Interviewer: The target is Drosophila GH19277: MSDPRIRYLKKLTNTVLFLLNRQQFHMHQIDVEQDRLKASINRSEANHKKLEHMNLIREYQLLLTECSSQLDKQQKKLYKYLEMHPDLEDVKLYQQADSDSKDSLSTA

The starting binder is an antibody Fv: VH: QVQLVQSGAEVKKPGASVKVSCKAFGYTFTLAAIHWVRQAPGQGLEWVGWIIFVRGITNYAQKFQGRVTMTRDTSISTAYMELSRLRSDDTAVYYCARSRLLEPHLDIWGQGTMVTVSS VL: DIQMTQSPSSVSASVGDRVTIACRASESVSNKLNWYQQRPGKAPQLLIYAASSLQSGVPSRFSGSGSGTDFTLTINSLQPEDFATYYCQQDTYYLATFGGGTKLEIK

Folding the sequences together gives this model.
């Protein structure tokens, strides 16, 4: 944690993981609206209701595309940094800083 | 060299759960995703999902949503897949495999774990 | 919901032959297509990633090509150890969808 290269690697990793979570969220939003559209078609609902679902799907697809572009940029930045500092590939980021270990065997 | 070693074969009855482990030897899960891929006898490969080791973020194939849980224990470099409400068509070899974070080509594979579901 | 279709489902060839295996995606996957070899009774092994990049340690007789929806794995000068099943796999949005496999049998 005191090594500034480790601090920066953690920052890059957290940015990538934040964007990944947003990407998964937008994919879920699309999935939900696609199911709603399918149900609306099966119930023979009015065209304006079907269009409402179609418009939301398009909106979420645009958000997904932008999020995926930013994620690609940050992923490349992360891997470029690891190429410049290959000794950092062995660093145990998850053991030093993260409560994520609580999901597995975090009990004392 | 990096290798993935999986827990041994399991025989289960319908309705039970199974939990398969995948331990990394060699250097690292530092920036890795662990994927689970299954193969029914005589069949092709079927992706089950992944877990990102550093954060425990998961993504499951829609077919397994609600029945699969993937976890990891960072202190022992081990990933787990638990599949519940087993049925006979869950009989398969279950592989764990590694990719680098967000580069999901699977460059290191475990030896596989046979799970047999029979009455 | 990207579907991957491999053809042929099986092929017989002789040592020294050139073999091609096709993989088609139901929608564009750009270059996010990987190829695996699985020998009988063994775990799969990565051969090619990003459509055409050869994995370390894989012989140069293996090559991949294609982009978008249509991809090809080519094996030049087939060797006896190439008897295996081959799978394509797309990885867009960090999902993984495998093709149905192509079994390569040596005459």
């Amino acid at each position: 944690m005191s090594d500034p290269r480790i601090r920066y690697l953690k920052k890059l990793t957290n940015t990538v993981l934040f964007l990944l979570n947003r990407q998964q969220f937008h994919m879920h939003q699309i999935d939900v609206e696609q199911d709603r559209l399918k149900a609306s078609i099966n119930r023979s609902e009015a065209n304006h209701k079907k269009l409402e679902h179609m418009n939301l799907i398009r909106e979420y697809q645009l958000l997904l595309t932008e999020c995926s572009s930013q994620l690609d940029k940050q992923q490349k930045k992360l891997y470029k940094y690891l190429e410049m500092h290959p000794d950092l590939e062995d660093v145990k980021l998850y053991q030093q800083a993260d409560s994520d270990s609580k999901d597995s065997l975090s009990t004392a | 060299q990096v290798q993935l070693v999986q827990s041994g074969a399991e025989v289960k009855k319908p309705g039970a759960s199974v939990k398969v482990s995948c331990k990394a030897f060699g250097y690292t899960f530092t920036l890795a995703a662990i994927h689970w891929v299954r193969q029914a006898p005589g069949q092709g490969l079927e992706w089950v999902g992944w877990i990102i080791f550093v954060r425990g973020i998961t993504n499951y194939a829609q077919k397994f949503q609600g029945r699969v849980t993937m976890t990891r224990d960072t202190s022992i470099s081990t990933a787990y897949m638990e599949l519940s409400r087993l049925r006979s068509d869950d009989t398969a070899v279950y592989y764990c495999a590694r990719s680098r974070l967000l580069e999901p080509h699977l460059d290191i594979w475990g030896q596989g774990t046979m799970v047999t579901v029979s009455s | 919901d990207i579907q991957m279709t491999q053809s042929p489902s099986s092929v017989s060839a002789s040592v020294g032959d050139r073999v091609t295996i096709a993989c088609r995606a139901s929608e564009s996957v750009s270059n996010k297509l990987n190829w695996y070899q699985q020998r009988p009774g063994k775990a799969p092994q990565l051969l090619i990633y990003a459509a055409s990049s050869l994995q370390s340690g894989v012989p140069s007789r293996f090559s991949g090509s294609g982009s978008g929806t249509d991809f090809t794995l080519t094996i030049n000068s087939l060797q006896p150890e190439d008897f295996a099943t081959y799978y394509c796999q797309q990885d867009t949005y960090y999902l993984a969808t495998f093709g149905g496999g192509t079994k390569l049998e040596i005459k």

Where does it sit?

Designer: On a mostly helical surface. HC and LC mark heavy and light chain residues, numbered sequentially along each chain; unmarked residues are the target's. CDR-H3 lies against L17, L20, Q75 and Y79, CDR-H2 reaches L17 and Y94, CDR-H1 meets T13 and the loop around D90, and CDR-L3 covers Q23, M27 and L64. All structures and outcomes here are computed predictions, untested by experiment.

Interviewer: Should I expect HC R55→N to boost binding?

Designer: No, expect a steep decline. In CDR-H2, the arginine hydrogen-bonds to N14 and rests on L17. The variant cannot be placed reliably, so the cause is unclear.

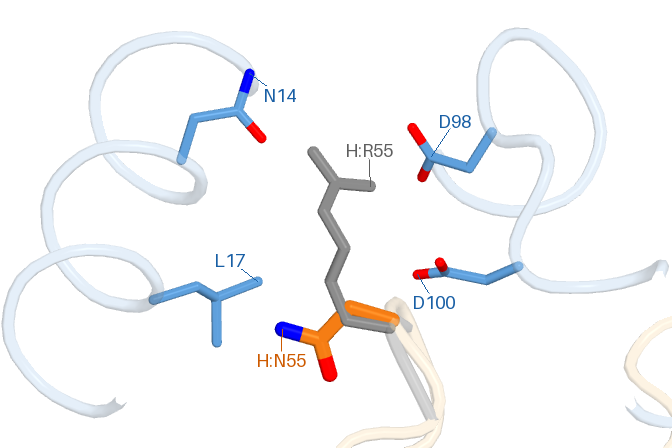
HC R55→N, overlaid on the earlier pose, with the old side chain gray, the new one orange and target residues including N14 and L17 blue. The close-ups each come from a single predicted structure, whose polar contacts are dashed; only those that persist from model to model count as bonds in the text.

Interviewer: How does predicted affinity change with HC Y27→D + LC Y93→L?

Designer: It falls sharply. HC Y27 leans on D90, and LC Y93 on M27 and L64. An aspartate might repel D90, but with two edits and no dependable pose, that is a guess.

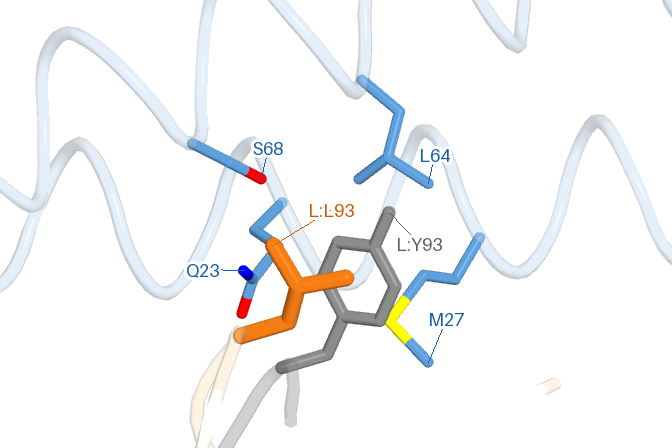
LC Y93→L beside Q23, M27, L64 and S68.

Interviewer: Might LC T92→K + LC Y94→N bind more poorly?

Designer: No, it should bind better, and becomes the running best. LC N94 keeps the tyrosine's L20 contact, gives up L71, and hydrogen-bonds to Q23 instead of Q75. Neither residue at LC 92 makes lasting contact. A compact amide may suit Q23, though the edits share the credit.

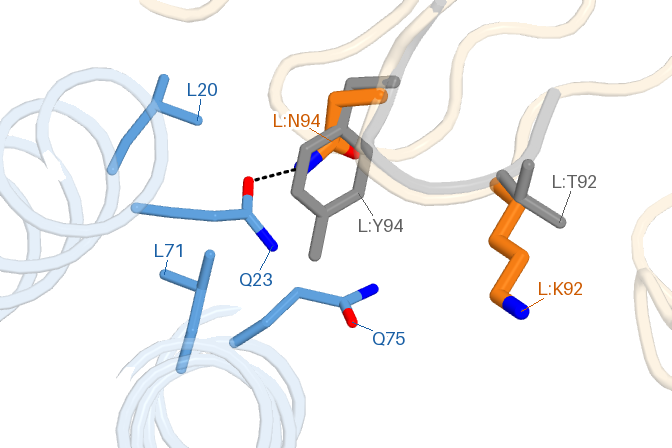
LC T92→K + LC Y94→N with L20, Q23, L71 and Q75.

Interviewer: Would HC R100→W + LC L95→M make the binder better?

Designer: Probably not; it looks far worse. HC R100 forms a salt bridge with E89 and lies against Y79, while LC L95 touches M27. Tryptophan cannot replace that charge, which may matter, but the variant's placement is uncertain.

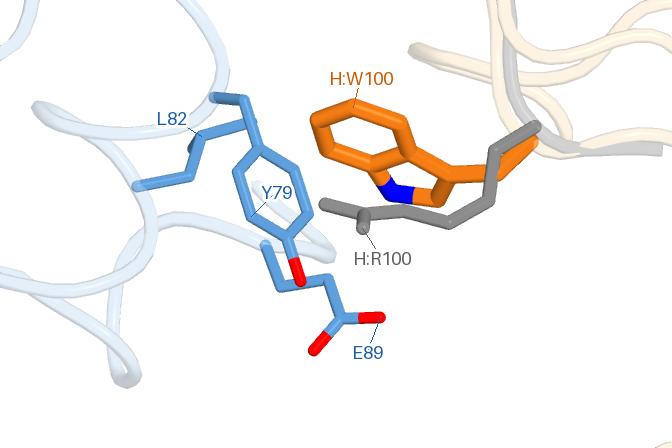
HC R100→W near Y79, L82 and E89.

Interviewer: Would HC E103→R + LC L95→G bind weaker than the running best, or stronger?

Designer: Much weaker, the prediction says. The new arginine still meets Y79, but glycine lets go of M27. HC L102 trades L20 for Y79, HC R100 leaves Y79, and HC Y27 leaves D90. Either charge reversal or lost hydrophobic contact could be responsible.

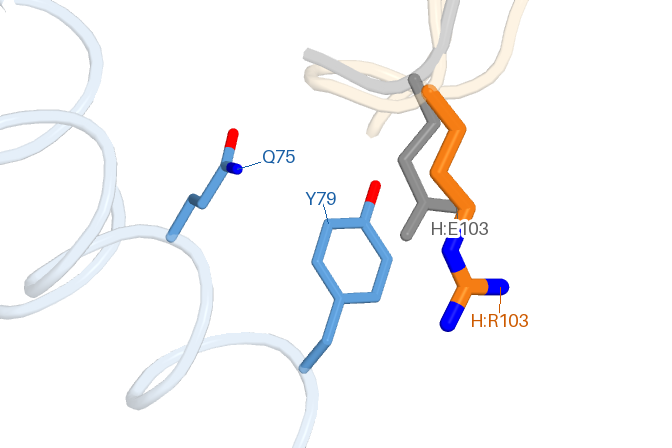
HC E103→R beside Q75 and Y79.

Interviewer: Should I expect a boost from HC L102→T?

Designer: Yes, a boost is predicted, and the edit is kept. Leucine touches V16, L20, L71 and Q75; threonine sits against L78 and Y79. The backbone hydrogen bond of HC L101 moves from Y79 to Q75, LC K32 gains a salt bridge with D72, and HC N59 meets Q24, although HC I52 leaves L17. The smaller side chain seems to let the antibody settle differently.

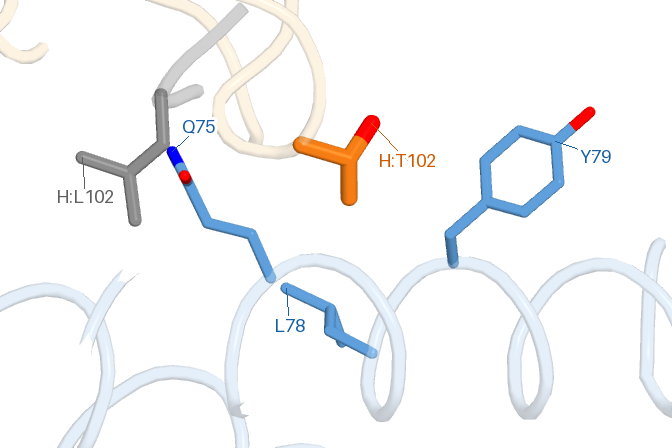
HC L102→T with Q75, L78 and Y79, the old binder overlaid on the new pose.

Interviewer: Describe the predicted effect of HC T28→R + HC R100→Q.

Designer: Predicted affinity falls. HC T28 only grazes D90 and K92, and neither new side chain holds the target. Losing the E89 salt bridge is a plausible cause, though this step doesn't isolate it.

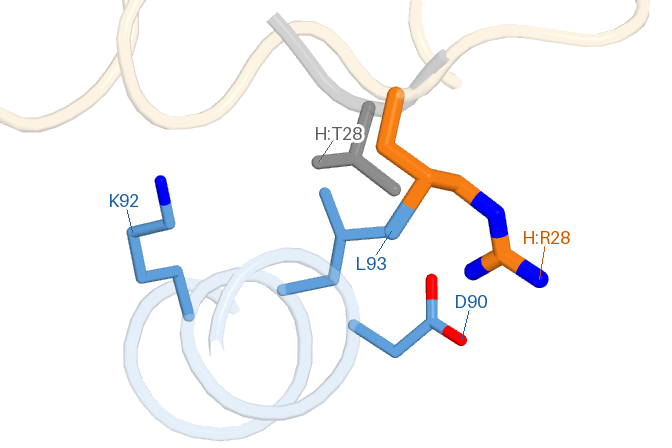
HC T28→R near D90, K92 and L93.

Interviewer: Might HC R100→N alone bind more poorly?

Designer: Yes, much poorer binding is expected. The short, neutral asparagine loses E89, and HC L31 slips off L82. HC I52 regains L17, but the charge pair appears to matter more.

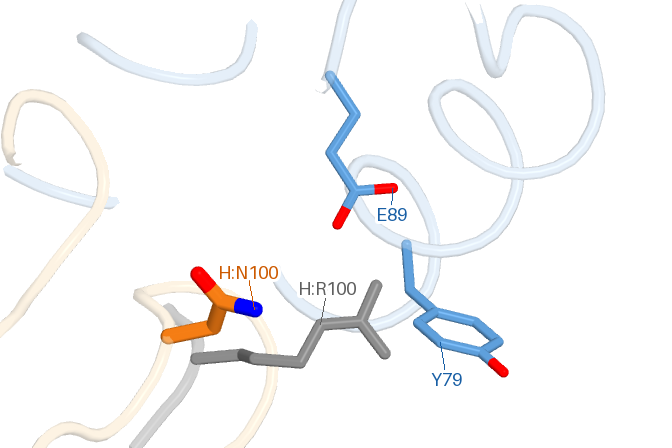
HC R100→N with Y79 and E89.

Interviewer: Would HC R55→Y improve the binder?

Designer: Probably not; it looks worse. Tyrosine keeps L17, adds T13, Y94 and L105, and hydrogen-bonds to Y94 instead of N14. These broader contacts don't explain the decline.

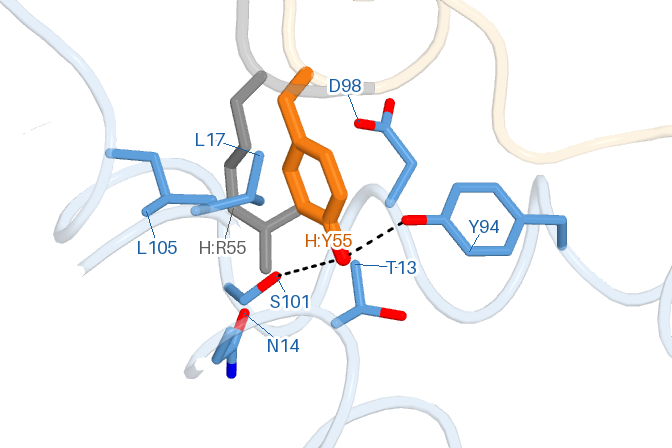
HC R55→Y among T13, N14, L17, Y94 and L105.

Interviewer: Would HC Y27→K + HC V54→T bind weaker or stronger?

Designer: Probably neither; predicted binding is roughly equal, so the running best stands. Lysine rests on D90, which the tyrosine now only brushes. Threonine keeps Y94 but loses L17, which HC I52 picks up. Gains and losses may cancel.

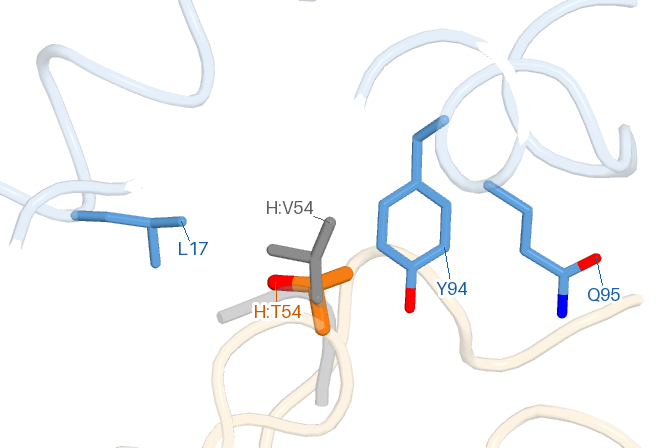
HC V54→T beside L17, Y94 and Q95.

Interviewer: Should I expect HC V54→G + LC N94→Y to boost binding?

Designer: No, expect a large decline. Glycine loses L17 and scarcely reaches Y94. The restored tyrosine regains L71 and hydrogen-bonds to Q75 rather than Q23, while LC Y93 loses S68. Either edit could be costly.

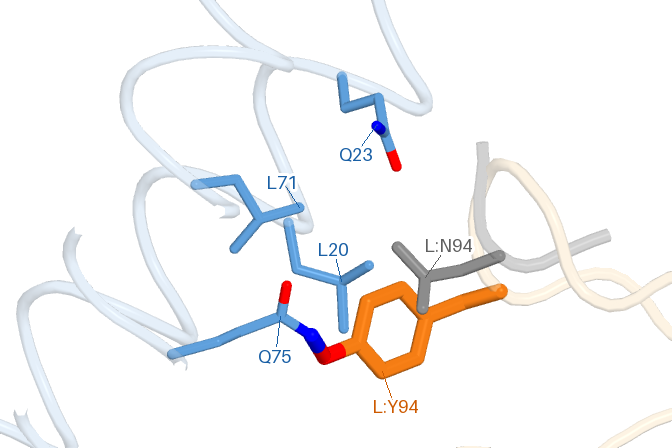
LC N94→Y with L20, Q23, L71 and Q75.

Interviewer: What happens to predicted affinity with HC R55→N + HC E103→G?

Designer: It rises, and both edits join the running best. Asparagine drops the N14 hydrogen bond and only skims L17, glycine leaves Y79 and brushes Q75, and HC I52 returns to L17. Contacts hardly explain the gain. HC R55→N alone fares badly in the starting design, so glycine's flexibility, the removed charge or the edits kept since may change its effect.

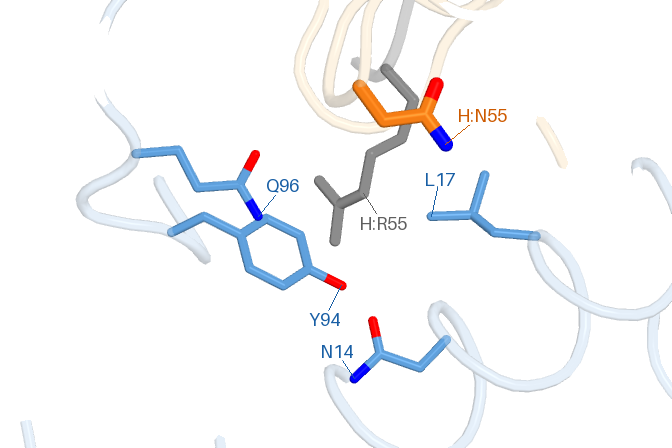
HC R55→N near N14, L17, Y94 and Q96.

Interviewer: Might HC W50→E + HC R100→I bind more poorly?

Designer: Yes, far poorer binding is expected, and no trustworthy pose emerges. Isoleucine cannot form the E89 salt bridge. HC W50 hardly meets Q24, but its ring might support neighbouring loops.

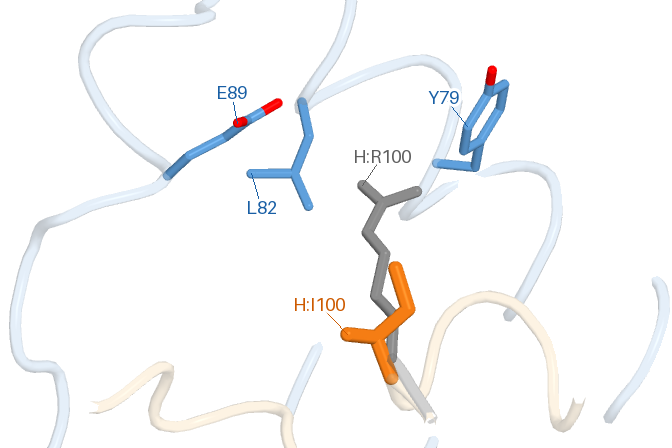
HC R100→I near Y79, L82 and E89.

Interviewer: Would HC V54→L + HC R100→F make the binder better?

Designer: Probably not; it looks much worse. Leucine holds Y94 but not L17, phenylalanine finds no stable partner in place of E89, and HC N59 leaves Q24. I suspect the missing charge again.

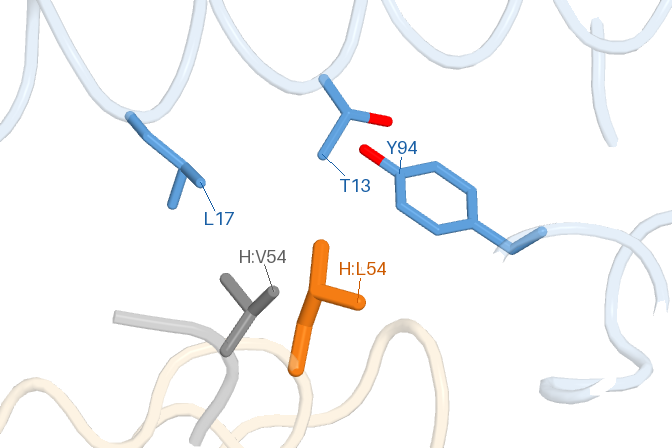
HC V54→L with T13, L17 and Y94.

Interviewer: Would HC V54→L by itself bind weaker or stronger?

Designer: Probably neither; it is predicted to be about equal and isn't kept. Leucine again retains Y94 and loses L17, apparently at little cost. That points to HC R100→F as the trouble in the previous step.

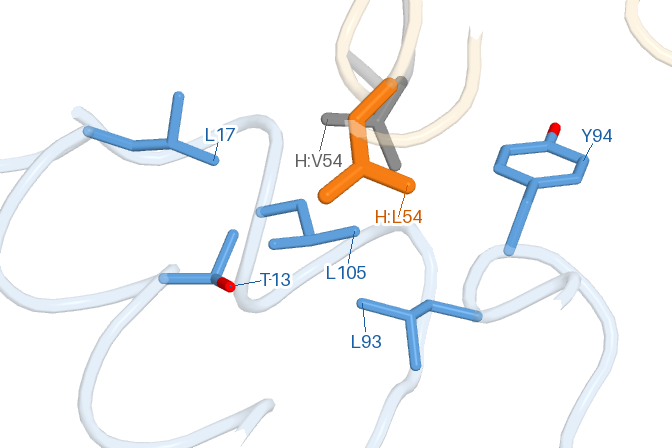
HC V54→L among T13, L17, L93, Y94 and L105.

Interviewer: Should I expect a boost from HC L31→W + LC Y93→N?

Designer: No, expect a severe decline. Tryptophan exchanges L82 for L93 and hydrogen-bonds to the E89 backbone. Asparagine hydrogen-bonds to Q23 and S68 but loses M27. The new polar bonds may not repay the lost hydrophobic fit, though neither edit is isolated.

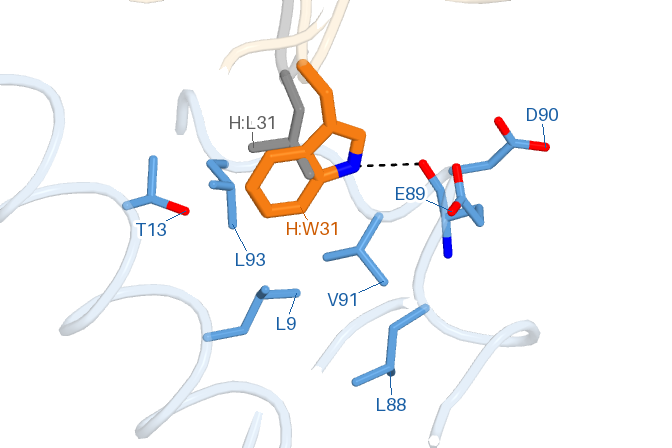
HC L31→W near L9, T13, E89 and L93.

Interviewer: Describe the predicted change with HC V54→G + HC N55→L.

Designer: Predicted affinity falls a long way. Glycine gives up L17 and most of its hold on Y94, although the new leucine touches both. Both variants with HC G54 fare badly, suggesting this position needs a side chain, but each carries another edit.

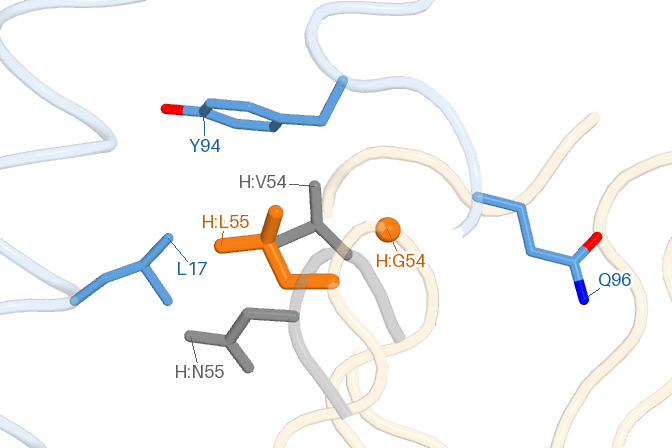
HC V54→G + HC N55→L beside L17, Y94 and Q96.

Interviewer: Which design is best overall?

Designer: The one carrying HC R55→N + HC L102→T + HC E103→G + LC T92→K + LC Y94→N. It is predicted to be far better than the start, with a confidently modelled interface.

Its sequence is: VH: QVQLVQSGAEVKKPGASVKVSCKAFGYTFTLAAIHWVRQAPGQGLEWVGWIIFVNGITNYAQKFQGRVTMTRDTSISTAYMELSRLRSDDTAVYYCARSRLTGPHLDIWGQGTMVTVSS VL: DIQMTQSPSSVSASVGDRVTIACRASESVSNKLNWYQQRPGKAPQLLIYAASSLQSGVPSRFSGSGSGTDFTLTINSLQPEDFATYYCQQDKYNLATFGGGTKLEIK

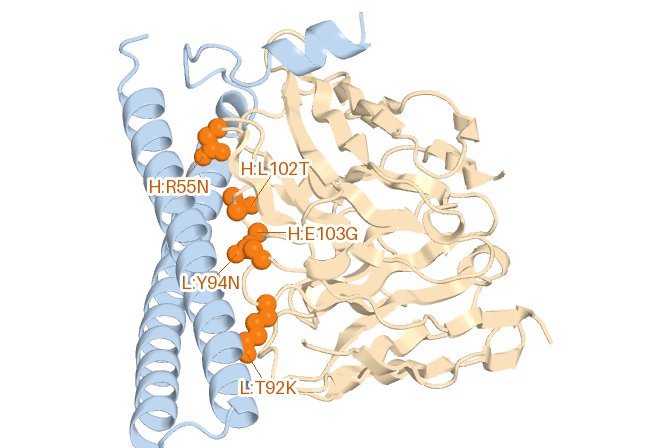
The final complex, with the target pale blue, the binder pale orange and side chains that differ from the start as orange spheres.

Interviewer: What does this target want from a binder?

Designer: The predictions most clearly favor arginine at HC 100, paired with E89; every variant replacing it does worse. They also favor a small threonine at HC 102 against L78 and Y79, accompanied by the HC L101 backbone bond to Q75 and the LC K32 salt bridge with D72.

From paired edits, and so less certainly, they favor leucine at HC 31 against L9, T13 and L82, tyrosine at LC 93 and leucine at LC 95 over M27, asparagine at LC 94 bonding to Q23, and HC N55 together with HC G103. HC 54 accepts valine, leucine or apparently threonine against Y94. They argue against glycine there, against uncovering M27, and against adding aromatic bulk merely to make more contacts.